Designing an antibody Fv against an ArsR family regulator

The target is a transcriptional regulator of the ArsR family. The site addressed here spans two helices, the strands beside them and the connecting loops, and it mixes hydrophobic side chains with charged ones and exposed backbone.

Target sequence: MSESVYKALADATRRRILKLLGERPMTAGEIAEKFSLAKSTLSGHFMVLKNADLIQEERRGATIVYSLNLSVVDETMAALMDLFKVGKSSSMEEPELS

Starting Fv: VH: QVQLQESGPGLVKPSETLSLTCTVSGFSVSDYLWHWVRQAPGKGLEWLGVILHGFVRRYNTPFTSRLTISVDTSKNQFSLKLSSVTAADTAVYYCARFSAAQKSHWGQGTLVTVSS VL: EIVLTQSPDFQSVTPKEKVTITCRASQSVGTALHWYQQKPDQSPKLLIKHGSTPESGIPSRFSGSGSGTDFTLTINSLEAEDAATYYCQQDYTSPVTFGQGTKLEIK

Here is the predicted structure of the unmutated complex.
């Protein structure tokens, strides 16, 4: 897992943005409405989340829609589970070996 | 060992609700992304949706109005309900974990036939 | 929605030959593209994840390459047991999509 993912998750606003996108993709305007903030205030947060690959954008004409990168979310979950376990095996499951 | 097992009725009448349950062994159902995928006879794979308990819920666009995916943490299960079914919903239904960081896991699949 | 187009749809091949299957995405998926093998009456089995990383226990004759929009699955020295349908799948963005499949048969 990249250090950019840890940095992206360190901010409370960015964690809330991710939570909202967990339900559905949203435009910057829709996200800004949930926070009662201007879109310009959130643009720096979107940049950090994009640089971590936690979200991606799709341009639809003049509108940008943000969504979770499910692959990165899945990898992030796995990495955090491994991080908090010191030793030889995951607390969730030990792999089958020959 | 990690195992996923689909269960539910193999025959559902048109207009009724198809209901399936995936029982998860070896993992907590609360800790991962869980998917439903189906495959009509002789056809390709079609993704239905995903759940991460408490965080992510996504349904494929054609199913948004008919599909519910849910988690029962006490039974370590996640479930699928598809309402208003037709013959087009006849398929083998799979539950799956796609995980790129660990092994992927798929159930054996269960055939559901929609017929009067 | 990202459309994945595989080529070829079908191929009949001789054992020990090299087989190449391609998957083209309608827009970039980065490296979030994965390859599955499905034999008749069986669940799909993950072969290659993130474009090029083999899943545990997969024979070394299977390899993957590519990023962005163009991906390739290669079977180097085909075995009879490799007769199956192969799918690419992306999970870069919702909805998750699969290619239409490539059926390999042994001559």

The prefixes H: and L: mark the binder's heavy and light chains, and unprefixed residues belong to the target. Numbering is sequential along each chain. All structures and outcomes below are computed predictions, with no experimental confirmation.

In the starting model, CDR-H2 lays H:Phe55 across Leu18, Lys19, Gly22 and Leu68, while H:Leu52 rests on Met77. CDR-H1 and CDR-H3 meet Asp74, L:His50 hydrogen-bonds to Glu75, and CDR-L3 reaches Gln56, Asn69 and Ser71. Each design is built on and compared with the baseline, the best design so far, which is initially this Fv.

1. H:p.Arg58Gln is predicted to bind far better. In CDR-H2, the arginine hydrogen-bonds to the backbone of Leu21, Gly22 and Glu23 and lies against Arg24. The shorter, neutral glutamine keeps the Leu21 bond and contact with Gly22. The Fv shifts, gaining bonds from L:Glu1 to Glu58 and from L:Ser94 to Ser67, while L:Asp91 loses its bond to Ser71. Removing a positive charge beside Arg24 may allow a better overall fit. This design becomes the baseline.

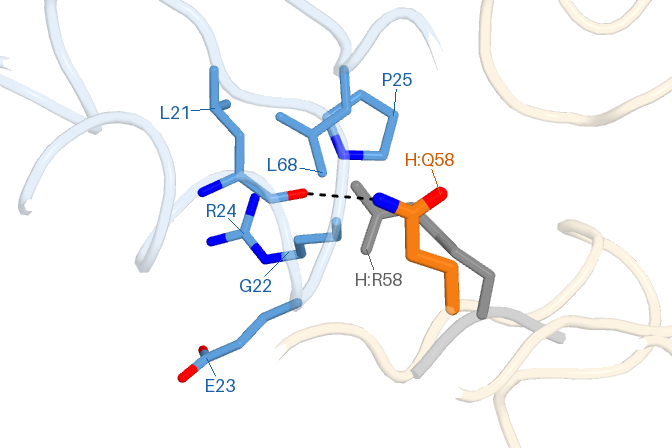
H:p.Arg58Gln beside Leu21, Gly22, Glu23 and Arg24, with the old side chain gray, the new one orange and target residues blue. The close-ups each come from a single predicted structure, whose polar contacts are dashed; the text goes by what most predictions agree on, which may be fewer bonds.

2. H:p.Arg57His leaves predicted affinity about the same. Either residue at this CDR-H2 position makes a backbone-to-backbone hydrogen bond with Gly22, which probably explains why the side chain can change. The swap is not kept.

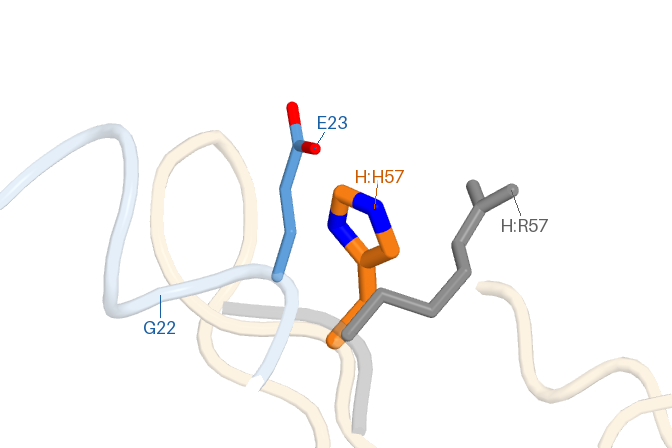
H:p.Arg57His with Gly22 and Glu23.

3. With H:p.Ala100Thr, predicted affinity rises. The CDR-H3 alanine bonds to Asp74 through its backbone and rests against Glu75, whereas threonine hydrogen-bonds to Glu75. Nearby, H:Ala101 gains contact with Glu75, H:Gln102 with Ala78 and H:Tyr32 with Met77. A small hydroxyl-bearing side chain plausibly suits this acidic helix and helps the loops settle along it. The swap joins the baseline.

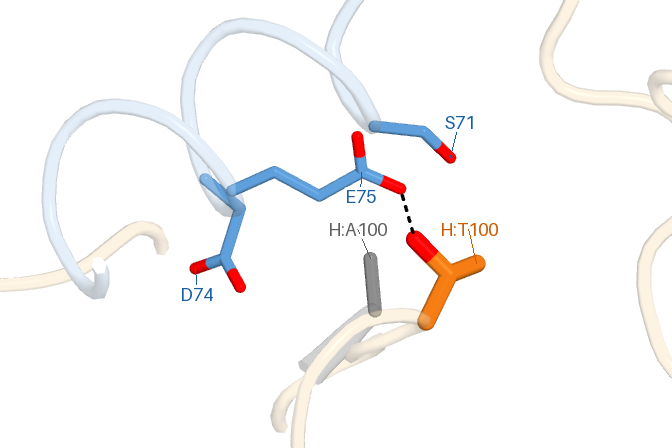
H:p.Ala100Thr with Ser71, Asp74 and Glu75.

4. H:p.Phe27Asn/H:p.Leu33Phe/H:p.Leu52Glu/H:p.Val56Tyr is strongly disfavored by the calculation. In the baseline, H:Leu33 fits against Leu70, Val73 and Asp74, H:Leu52 covers Met77, H:Val56 grazes Gly22, Leu68 and Leu70, and H:Phe27 has no consistent partner. The variant cannot be placed reliably on the target. Crowding by the new rings or a charge beside Met77 could be responsible, but their effects cannot be separated. The baseline stands.

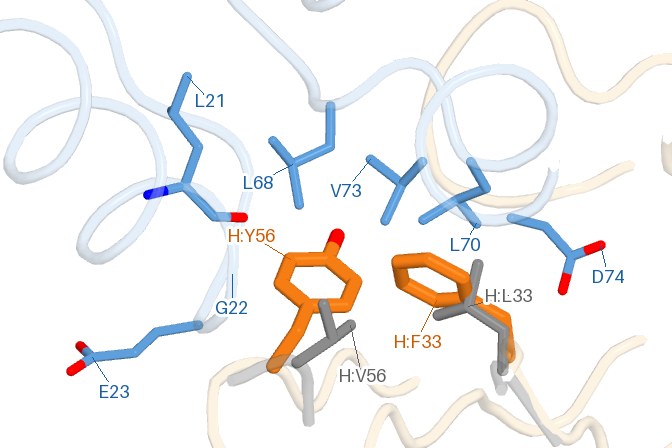
H:p.Leu33Phe/H:p.Val56Tyr laid onto the baseline pose, with Gly22, Leu68, Leu70, Val73 and Asp74.

5. H:p.Tyr32His/H:p.Arg57Ala/H:p.Arg97Phe/L:p.Val96Leu is expected to be a far weaker binder. Beforehand, H:Tyr32 covers Met77, Ala78 and Met81, H:Arg57 bonds to Gly22, H:Arg97 forms a salt bridge with Asp74, and L:Val96 brushes Leu70. Phenylalanine cannot supply that salt bridge, but the variant's placement is uncertain and no single swap can be blamed. None is kept.

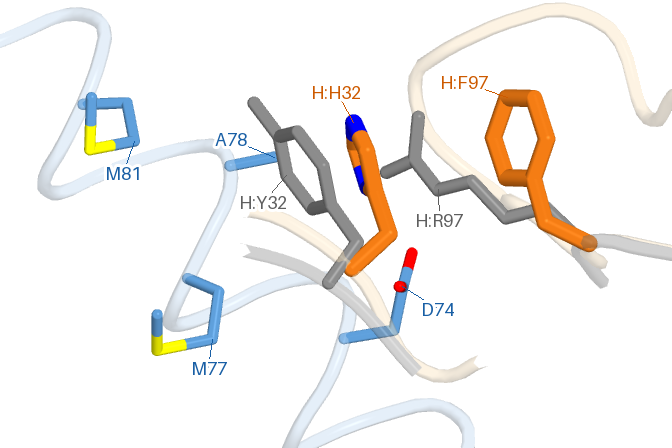
H:p.Tyr32His/H:p.Arg97Phe laid onto the baseline pose, with Asp74, Met77, Ala78 and Met81.

6. L:p.Pro95Thr is computed to be roughly neutral. The CDR-L3 proline has no lasting target contact, and threonine only just reaches Arg60. The Fv moves, adding hydrogen bonds to the backbone of Gly22, Glu57 and Leu70 while CDR-H1 loses contacts with Val73, Met77 and Ala78. These changes may cancel, and the baseline is unchanged.

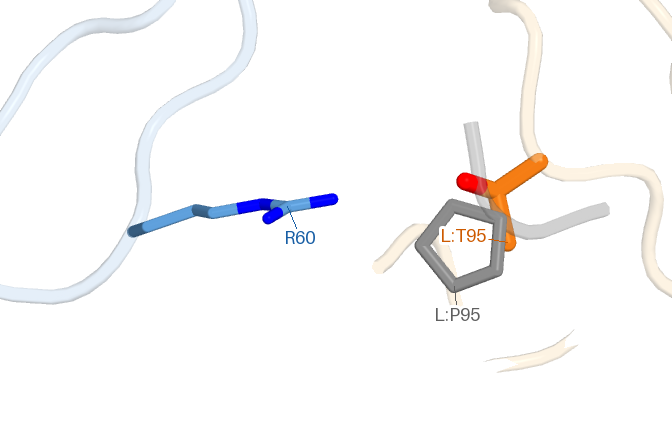
L:p.Pro95Thr with Arg60.

7. H:p.Tyr32Ser is predicted to bind about equally well. The CDR-H1 ring spans Met77, Ala78 and Met81, while serine merely skims Asp74 and Met77. The H:Arg97 salt bridge also disappears, but H:Thr100 moves its hydrogen bond from Glu75 to Asp74 and gains contact with Ser71, perhaps compensating. The baseline keeps tyrosine.

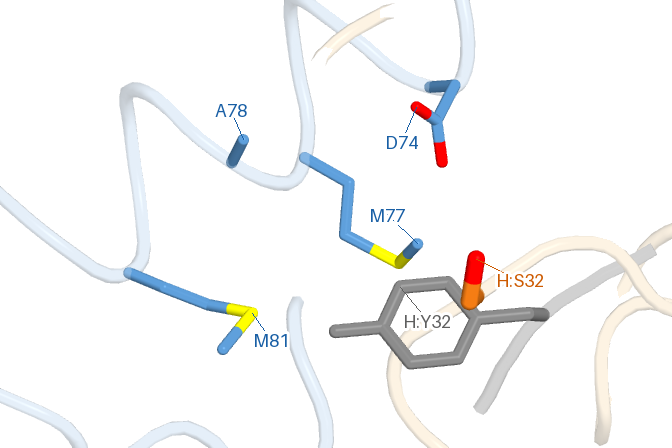
H:p.Tyr32Ser with Asp74, Met77, Ala78 and Met81.

8. Predicted affinity falls sharply with H:p.Leu33Arg. Leucine sits against Leu70, Val73 and Asp74, and the arginine variant yields no dependable binding geometry. Although Asp74 offers an opposite charge, the other neighbors are hydrophobic, so a long, charged side chain is probably hard to accommodate. The swap is dropped.

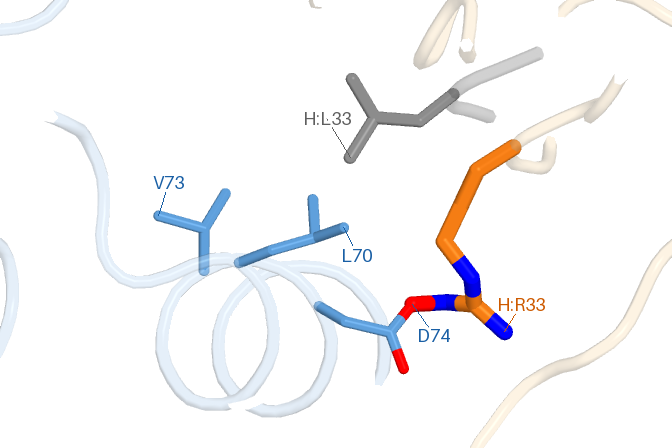
H:p.Leu33Arg with Leu70, Val73 and Asp74.

9. H:p.Leu52Tyr/H:p.Gly54Ile/H:p.Arg97Ser/L:p.Tyr92Leu is predicted to bind far worse. The original residues provide, respectively, contact with Met77, a backbone hydrogen bond to Lys19, the Asp74 salt bridge and a hydrogen bond to Gln56. The swaps add bulk to CDR-H2 and remove a charge and a tyrosine hydroxyl elsewhere. The modelled complex is too uncertain to show which matters, and the baseline stays.

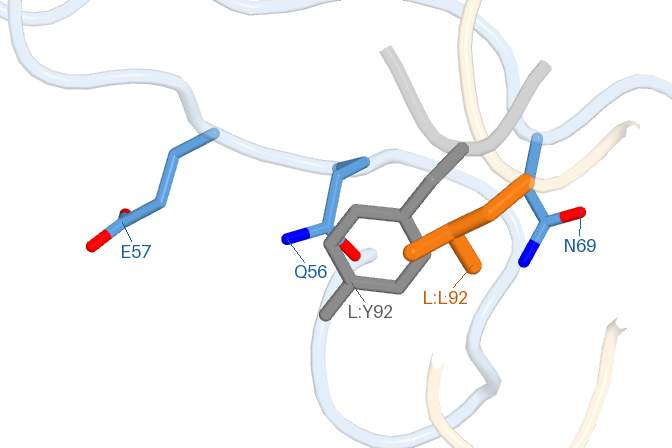
L:p.Tyr92Leu with Gln56, Glu57 and Asn69.

10. H:p.Ser99Arg is computed to be unfavorable. The CDR-H3 serine hydrogen-bonds to Asp74 through its side chain, whereas arginine does so only through its backbone and forms no salt bridge. H:Tyr32 loses contact with Met77 and Ala78, and H:Gln102 with Ala78. A compact hydroxyl seems to fit here better than a bulky positive group, and serine remains.

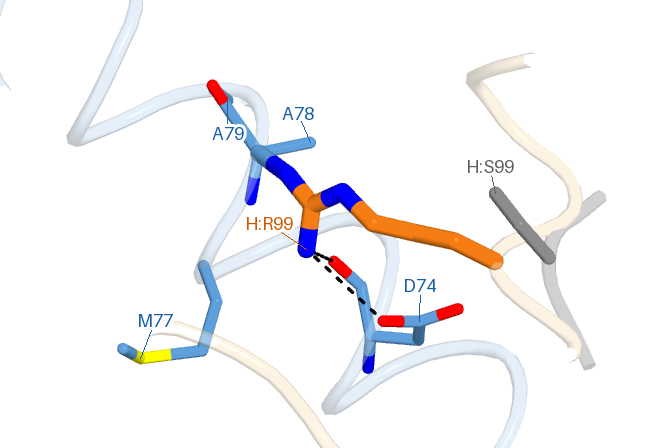
H:p.Ser99Arg with Asp74, Met77, Ala78 and Ala79.

11. The calculation strongly disfavors H:p.Gln58Ser/H:p.Ala101Ser/H:p.Lys103Arg/L:p.Thr93Asn. H:Ser58 lacks glutamine's bond to Leu21 and hardly reaches Gly22, H:Ser101 exchanges contact with Glu75 for a faint touch on Ala78, and L:Asn93 leaves Glu58 and Ser67 for Gln56. Neither residue at H:103 steadily engages the target. The Fv shifts, and CDR-H1 loses contacts along the helix. Loosening several anchors together may explain the result, though none is isolated. The swaps are discarded.

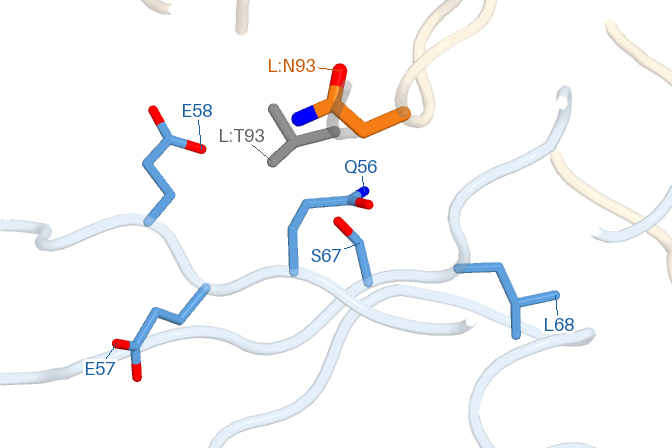
L:p.Thr93Asn with Gln56, Glu58 and Ser67.

12. H:p.Phe98Met makes little difference to predicted affinity. This CDR-H3 phenylalanine only brushes Asp74, and methionine makes no consistent contact, suggesting a minor role at the interface. The H:Arg97 salt bridge is again lost without evident cost. The baseline is retained.

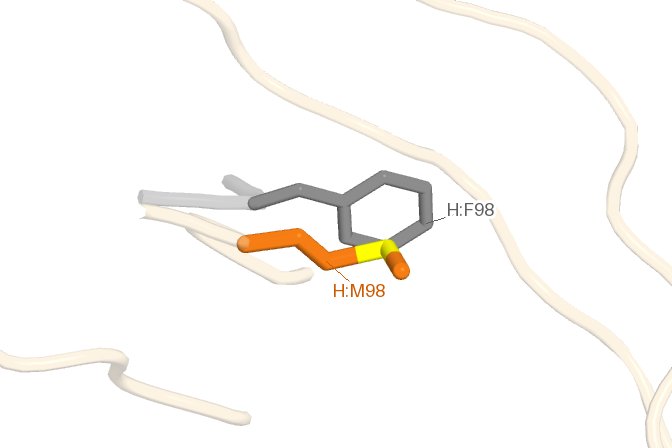
H:p.Phe98Met, with no target residue near enough to draw.

13. H:p.Val56Ile/H:p.Phe98Leu/L:p.Pro54Leu/L:p.Pro95Thr is expected to be a stronger binder. H:Ile56 settles against Leu68, which valine only grazes, and L:Thr95 makes a hydrogen bond to Arg60 that proline lacks. H:Leu98 and L:Leu54 have no steady partner on the target. Elsewhere, H:Tyr32 and H:Thr100 gain bonds to Asp74, and H:Gln58 to Gly22, while H:Leu33 loses contact with Leu70. Isoleucine's extra carbon may fill a hydrophobic gap, but it is not tested alone, and L:p.Pro95Thr by itself is neutral in design 6. The whole set is carried into the baseline.

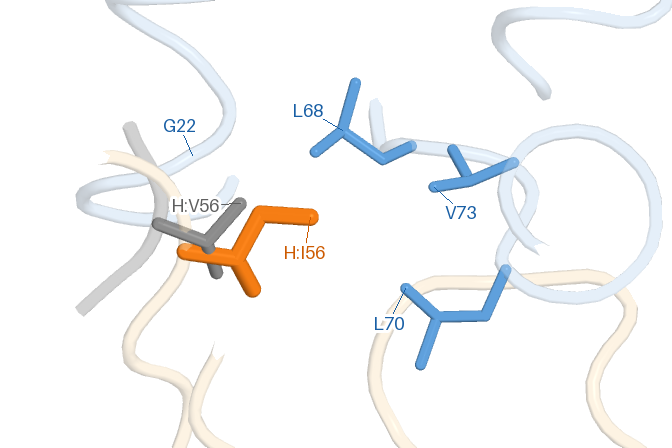
H:p.Val56Ile with Gly22, Leu68, Leu70 and Val73.

14. L:p.Thr95Lys is neither favored nor disfavored by the calculation. Lysine gives up the hydrogen bond to Arg60 and brings a like charge close to it, but gains contact with Pro25. L:Thr93 also loses its hold on Glu58. The Arg60 bond therefore appears dispensable, or else the new contact offsets its loss. Threonine stays.

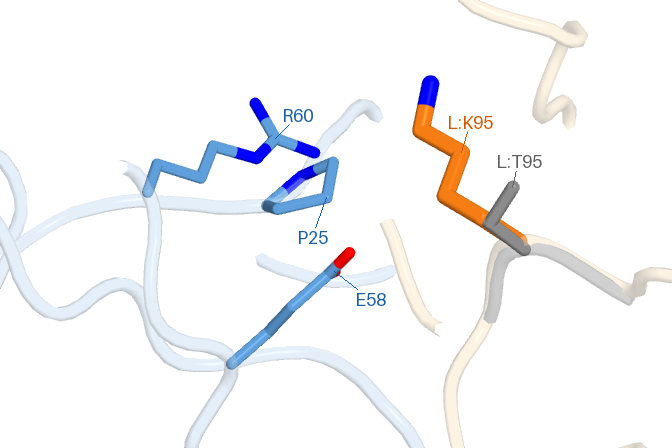
L:p.Thr95Lys with Pro25, Glu58 and Arg60.

15. With L:p.Ser94Trp, predicted affinity falls steeply. The CDR-L3 serine hydrogen-bonds to Ser67 through both side chain and backbone, and pairs with the backbone of Leu68. Tryptophan keeps the Leu68 bond and leans on Pro25 and Ser67, but the bonds to Ser67 vanish. So do those from L:Gln27 to Glu57 and Arg59 and from L:Tyr92 to Gln56. The large ring probably disrupts a close polar fit along the strands, and the swap is rejected.

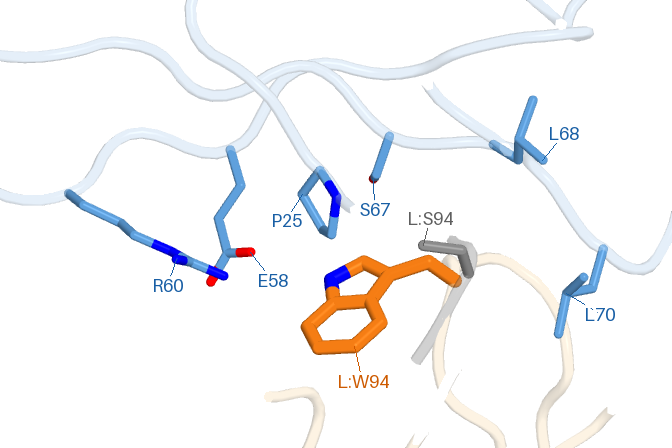
L:p.Ser94Trp with Pro25, Ser67 and Leu68.

16. H:p.Leu33Arg/L:p.Thr93Leu/L:p.Ser94His/L:p.Val96Leu is computed to be highly unfavorable. It replaces the leucine against Asp74, removes the hydroxyls that bond to Glu58 and Ser67, and enlarges a residue near Leu70. No trustworthy arrangement of the complex emerges. Because H:p.Leu33Arg alone is strongly disfavored in design 8, this result says little about the light-chain swaps. The baseline holds.

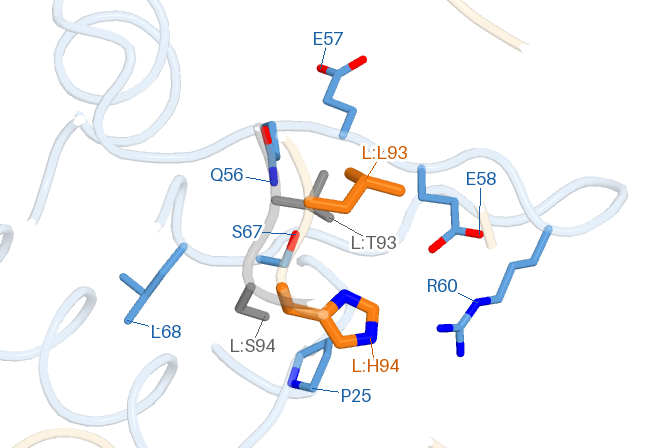
L:p.Thr93Leu/L:p.Ser94His with Gln56, Glu58, Ser67 and Leu68.

The best overall is design 13, which is predicted to bind far better than the starting Fv and has a confidently modelled interface. It carries H:p.Val56Ile/H:p.Arg58Gln/H:p.Phe98Leu/H:p.Ala100Thr/L:p.Pro54Leu/L:p.Pro95Thr.

Final Fv: VH: QVQLQESGPGLVKPSETLSLTCTVSGFSVSDYLWHWVRQAPGKGLEWLGVILHGFIRQYNTPFTSRLTISVDTSKNQFSLKLSSVTAADTAVYYCARLSTAQKSHWGQGTLVTVSS VL: EIVLTQSPDFQSVTPKEKVTITCRASQSVGTALHWYQQKPDQSPKLLIKHGSTLESGIPSRFSGSGSGTDFTLTINSLEAEDAATYYCQQDYTSTVTFGQGTKLEIK

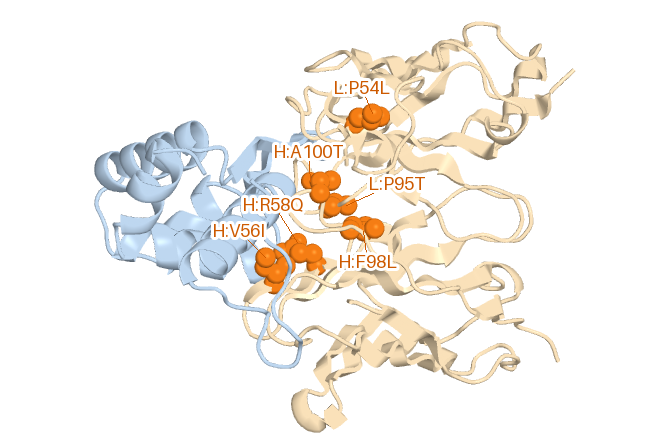
The final complex, with the target pale blue, the binder pale orange and the side chains that differ from the start as orange spheres.

The predictions favor a binder that matches three neighboring surfaces. Around Gly22 and Leu68, CDR-H2 supplies hydrophobic contact through H:Phe55, which is never varied, and H:Ile56. It also hydrogen-bonds to the target's backbone through H:57, where arginine and histidine serve alike, and H:58, where neutral glutamine is much preferred to arginine.

Along the helix bearing Asp74, Glu75 and Met77, the favored design has leucines at H:33 and H:52 and small hydroxyl-bearing residues at H:99 and H:100. H:Tyr32 contacts this helix broadly, although serine is tolerated there. Along the strands, the predictions favor a polar CDR-L3, with a small serine at L:94 bonding to Ser67 and Leu68, supported by L:Tyr92 at Gln56 and L:Thr93 at Glu58. Positions L:95 and H:98 accept several side chains.

The clearest things to avoid are tryptophan at L:94 and arginine at H:33, H:58 or H:99. Even beside acidic Asp74, the predictions favor a side chain that fits the available space over a long one of opposite charge.